Nanobody substitutions against UDP-N-acetylmuramyl pentapeptide synthase

The target is UDP-N-acetylmuramyl pentapeptide synthase from Neobacillus, an enzyme of bacterial cell wall synthesis. The sequence used may be a single domain of it.

Target sequence: MCYKKLFPSNRRPTIAVTVLGDMKGLGVITQEAHKEVGSYAALNKVDYLYTTGGELAMMISQAALEQGMSPDNVIHFEQKEKLFQALTNLSPGTTILVKGARKAKMEDVVNFLTARYGDA

The binder is a 125-residue nanobody, starting from this sequence: QVQLVESGGGSVQAGGSLRLSCVASGDTFSIAILGWFRQAPGKEREGVAALSRRDGATYYADSVKGRFTVSLDNAKNTVYLQMNSLKPEDTALYYCAAFALGRTPLGAPDPEFYWGQGTQVTVSA

The site comprises a target helix bearing E32, A33, E36, V37 and Y40, a loop from M23 to I29, and strand residues including A16, T18, L97 and K99. All structures and outcomes here are computed predictions, untested by experiment. Each variant is built on and compared with the incumbent, the best design so far. Nanobody numbering is sequential along the chain.

1. In the binder's CDR3, F99 packs against target M23, A33 and V37, and F113 against L26 and I29. Is F99Y + F113P predicted to bind more strongly or more weakly than the incumbent? Prediction: More weakly. Y99 keeps A33 and V37 but exchanges M23 for L26, while P113 touches only L26. Either a hydroxyl in a nonpolar patch or proline's shorter reach could be responsible. The starting design remains the incumbent.

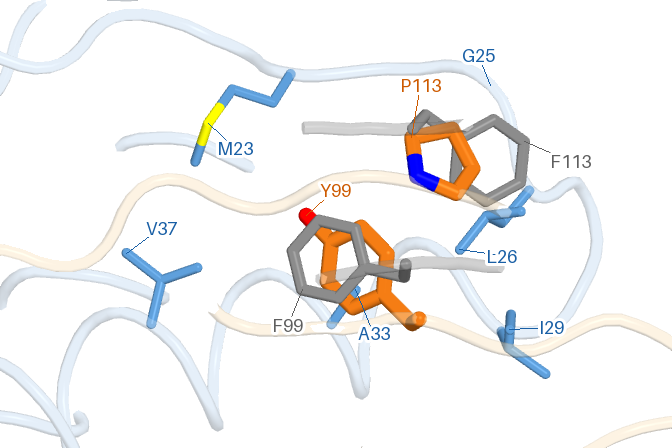
F99Y + F113P near target M23, L26, I29, A33 and V37, with old side chains gray, new ones orange and target residues blue. The close-ups each come from a single predicted structure, whose polar contacts are dashed; the text follows the consensus of the predictions, so the two can differ.

2. Binder F113 rests on target L26 and I29. Does predicted binding rise after F113Y alone? Prediction: No, it falls steeply. The variant has no reliable docked position and is dropped. Tyrosine adds only a hydroxyl, so this hydrophobic spot probably cannot accommodate the extra length or polarity.

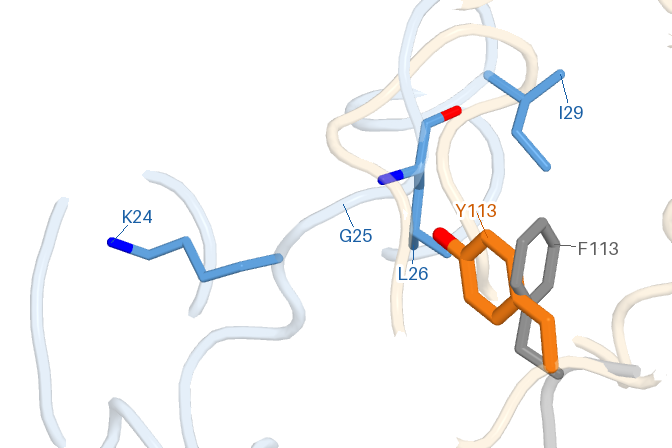
F113Y laid onto the earlier design's pose, near target K24, G25, L26 and I29.

3. Binder I33, in CDR1, lies against target I29, E32 and A33. Does I33T affect modelled binding? Prediction: It seems to, as binding weakens greatly. The complex cannot be placed with confidence, and I33 stays. Threonine is branched like isoleucine but smaller and polar, suggesting that nonpolar bulk matters at the start of the helix.

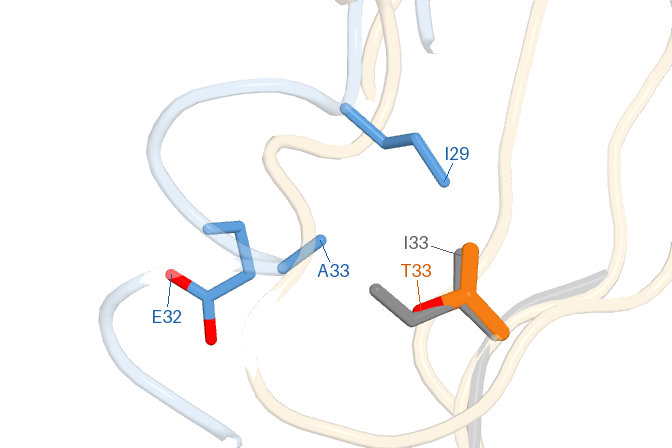
I33T laid onto the earlier design's pose, near target I29, E32 and A33.

4. In CDR3, binder A108 touches target L97, and D110 forms a salt bridge with target K99. Would A108L + D110W be expected to mature affinity? Prediction: No, affinity stays about flat. L108 reaches A16, T18, V46 and L97, and W110 lies on L97. However, the salt bridge goes, as does binder P111's backbone hydrogen bond to K99. Added packing may offset the lost polar bonds, and neither substitution is kept.

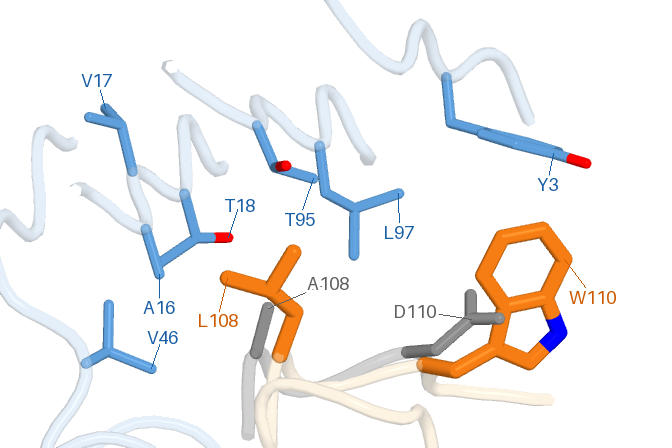
A108L + D110W near target A16, T18, V46, T95 and L97.

5. Binder Y59, in CDR2, contacts target V28 and E32, while F113 covers L26 and I29. What would you anticipate for binding with Y59L + F113G? Prediction: A large decline. No dependable pose emerges, and the incumbent stands. Glycine plausibly leaves L26 and I29 uncovered, though its effect cannot be separated from that of losing the ring at 59.

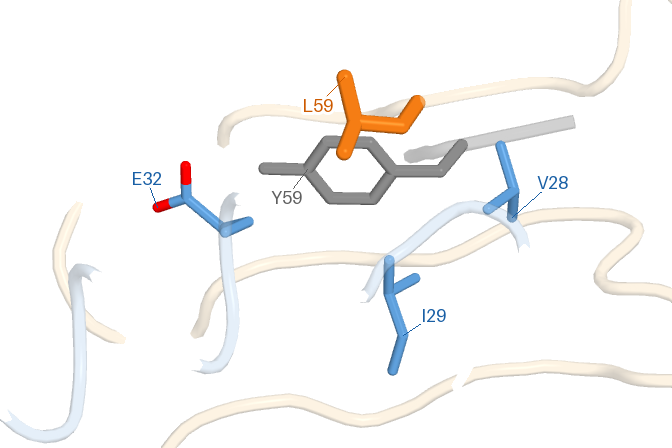
Y59L near target V28, I29 and E32.

6. Binder I33 sits on target I29, E32 and A33, and CDR2's R54 makes salt bridges with E32 and E36. If I33N + R54S were the only difference from the incumbent, would predicted binding remain the same? Prediction: No, it would decrease sharply. The docking is uncertain, and the pair is discarded. A polar residue at 33 echoes variant 3, and serine cannot balance the glutamates' charge, so either could contribute.

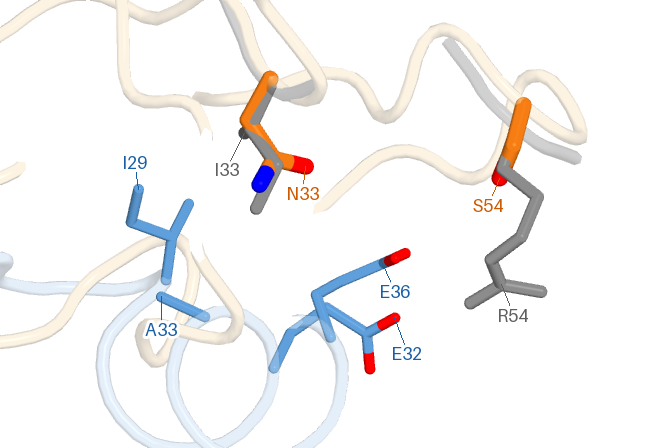
I33N + R54S laid onto the earlier design's pose, near target I29, E32, A33 and E36.

7. Binder G102, in CDR3, hydrogen-bonds through its backbone to target Y40. Is G102V modelled as a stronger binder or a weaker one? Prediction: Neither, as it binds about equally. V102 only grazes Y40, without the hydrogen bond, which suggests that this bond contributes little. Glycine is retained.

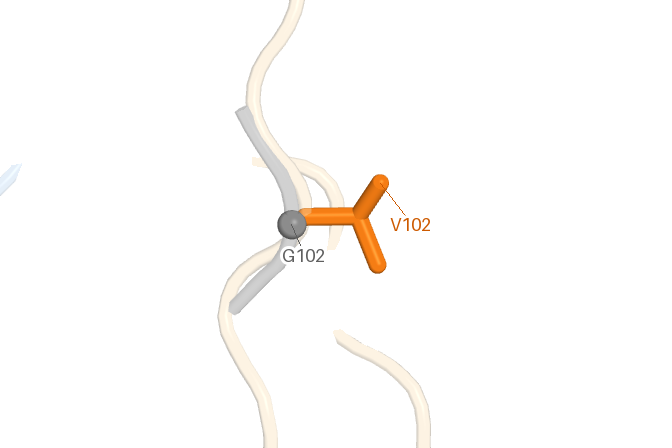
Close-up of G102V, with no target residue near enough to be drawn.

8. In CDR3, binder L106 packs against target P13, A16 and T95, and F113 against L26 and I29. Does computed binding rise after L106G + F113M? Prediction: Yes, it rises. G106 merely brushes A16, N44, K45 and V46, while M113 rests on L26. Binder F99 gains target I29 and D110 gains a salt bridge with K4, although framework F37 loses G27. More flexible residues may let CDR3 settle better, but neither can be credited alone. This variant becomes the incumbent.

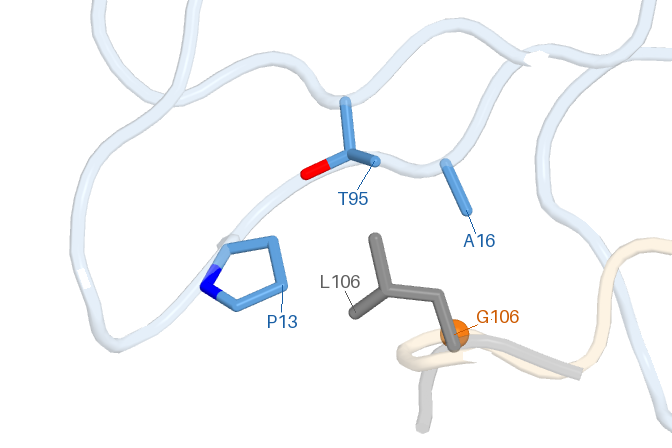
L106G near target P13, A16 and T95.

9. Binder Y59 now hydrogen-bonds to target E32 besides packing on it and V28, and D110 pairs with K4 and K99. Does Y59P + D110Y affect predicted binding? Prediction: It doesn't appear to. P59 still touches V28 and E32, Y110 lies against K99, and binder A50 gains I29. Meanwhile, the polar bonds of 59 and 110 vanish, along with those from P111 and E112 to K99. Packing may again be compensating, and the incumbent stays.

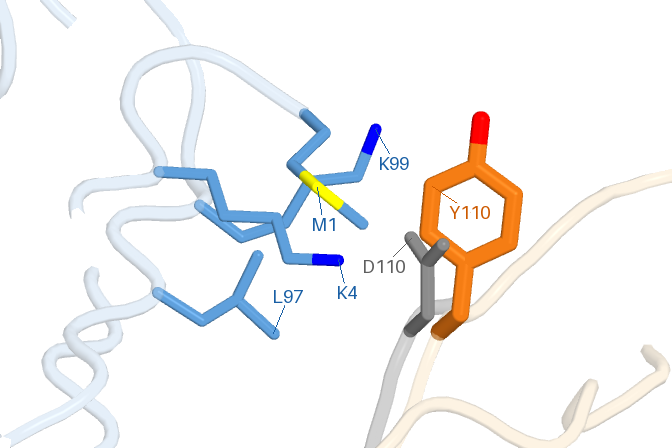
D110Y near target M1, K4, L97 and K99.

10. Binder L101, in CDR3, lies along the target helix at E36, V37 and Y40. Would L101I be expected to mature affinity? Prediction: Yes, affinity improves. I101 touches the same residues, and binder F99 picks up target L26. Branching closer to the backbone may steady the loop, though the contacts explain little. L101I joins L106G + F113M in the incumbent.

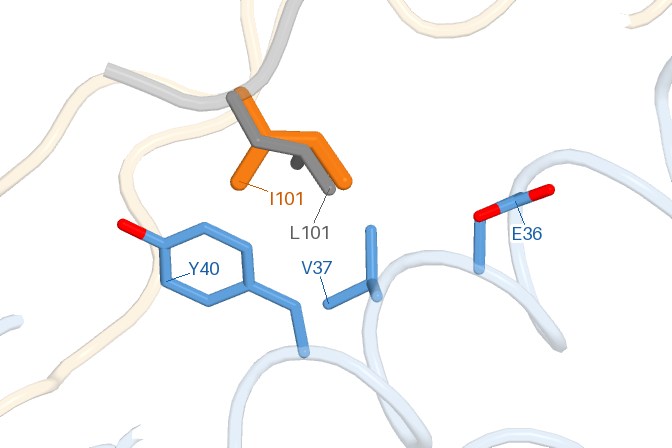
L101I near target E36, V37 and Y40.

11. Binder A50, in CDR2, lightly touches target V28 and I29, while D110 pairs with K4 and K99 and contacts L97. What would you anticipate for binding with A50M + D110I? Prediction: A large decline. M50 packs against V28 and I29, and binder R103 gains Y40, but I110 only skims L97. Variants 4 and 9 tolerate losing the aspartate, so charge alone is an unlikely explanation. Isoleucine may replace it less well than an aromatic ring, or methionine may crowd the interface. Both are dropped.

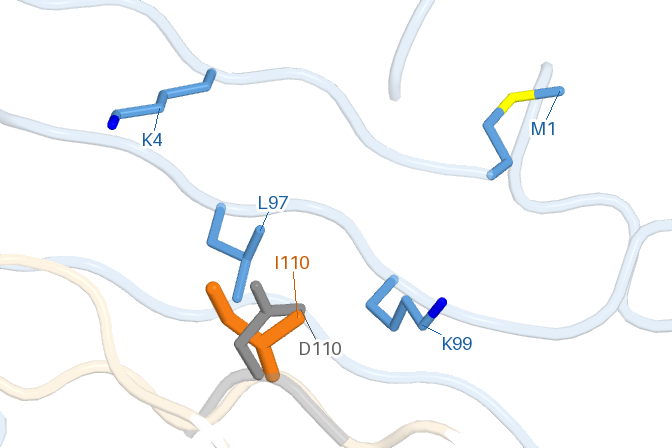
D110I near target M1, K4, L97 and K99.

12. Binder G106 makes glancing contact with target P13, A16, N44, K45 and V46. If G106N were the only difference, would modelled binding remain the same? Prediction: No, it would decrease. N106 packs against A16 and T95 and hydrogen-bonds to T95, while binder R103 bonds to N44. These added contacts do not explain the loss, but the loop may prefer a shape open to glycine. G106 stays.

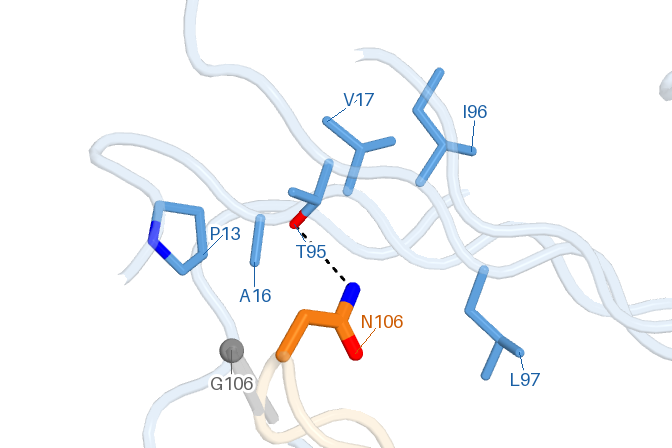
G106N near target P13, A16, T95 and L97, with the old binder laid onto the new pose.

13. In CDR3, binder P105 just reaches target P13, and E112 forms a salt bridge with K99. Is P105W + E112D predicted to be a stronger binder or a weaker one? Prediction: Neither, as it is roughly equivalent. W105 spreads over P13, T14, I15, A16 and T95, and D112 preserves the salt bridge. More coverage at this edge apparently adds little, unless the shorter acid cancels a gain. The incumbent is unchanged.

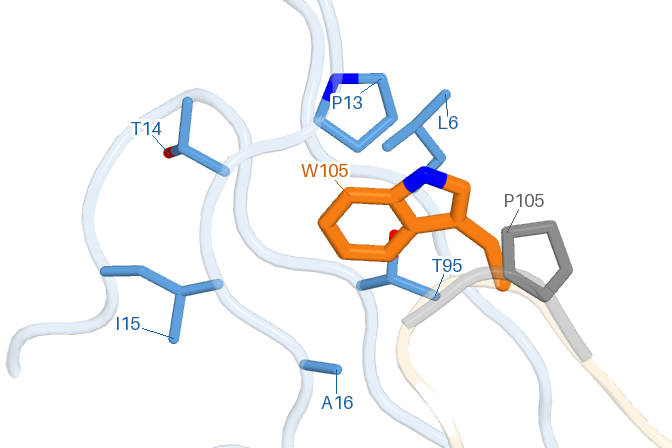
P105W near target P13, T14, I15, A16 and T95.

14. In the current incumbent, binder G102 has only faint contact with target Y40. Does predicted binding rise after G102V in this background? Prediction: No, it falls. V102 likewise grazes Y40, and binder A108 gains T18, so the contacts offer no explanation. As the same substitution is neutral in variant 7, the remodelled loop may have become less tolerant. Glycine stays.

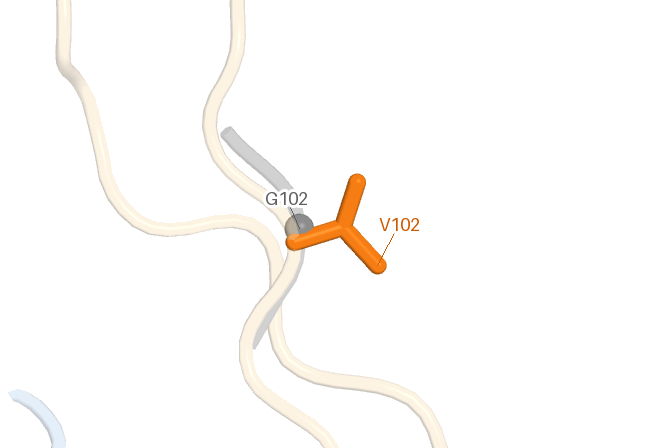
Close-up of G102V, with no target residue within drawing range.

15. Binder G102 still skims target Y40. Does G102D affect computed binding? Prediction: It seems to, as binding weakens. D102 makes no closer contact, and D110 loses its salt bridge with target K4. With both valine and aspartate unfavorable in this background, glycine's backbone freedom may be what matters. The substitution is dropped.

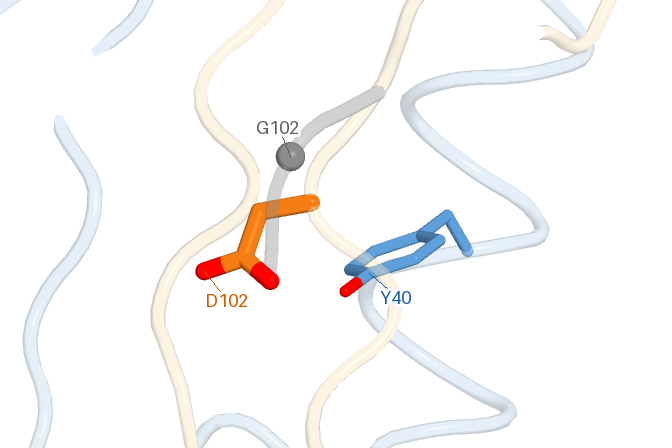
G102D beside target Y40.

The best design carries L101I + L106G + F113M. It is predicted to bind far better than the start, with a confidently modelled interface.

Final sequence: QVQLVESGGGSVQAGGSLRLSCVASGDTFSIAILGWFRQAPGKEREGVAALSRRDGATYYADSVKGRFTVSLDNAKNTVYLQMNSLKPEDTALYYCAAFAIGRTPGGAPDPEMYWGQGTQVTVSA

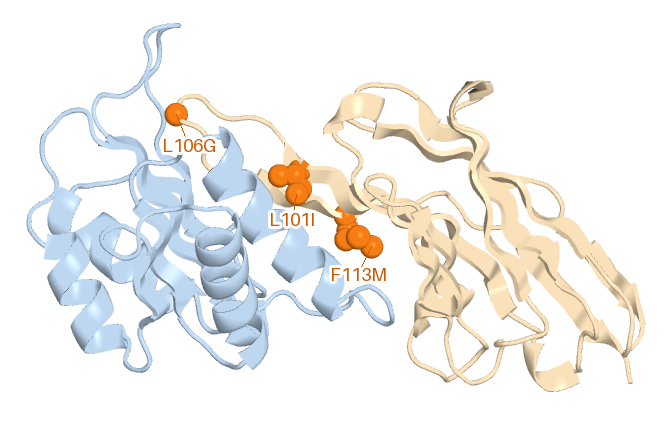
The final complex, with the target pale blue, the binder pale orange and side chains that differ from the start as orange spheres.

The predictions favor a hydrophobic core over target M23, L26, I29, A33, V37 and Y40. Binder I33, F99, I101 and M113 supply it, alongside P109 and P111, which are never varied. Isoleucine is preferred to leucine at 101, and methionine at 113 is favored together with glycine at 106.

Around this core, binder R54 and Y59 meet the target's acidic helix face, while D110 and E112 meet its lysines. Aromatic residues at 110 are tolerated in the pairs tried, so those salt bridges appear replaceable.

The predictions argue against small polar residues at 33, tyrosine at 113, A50M + D110I, and replacing the glycines at 102 and 106 of the final loop. Extra bulk at 105 or 108 brings no predicted gain in the pairs tried, so fit appears to matter more than added contact.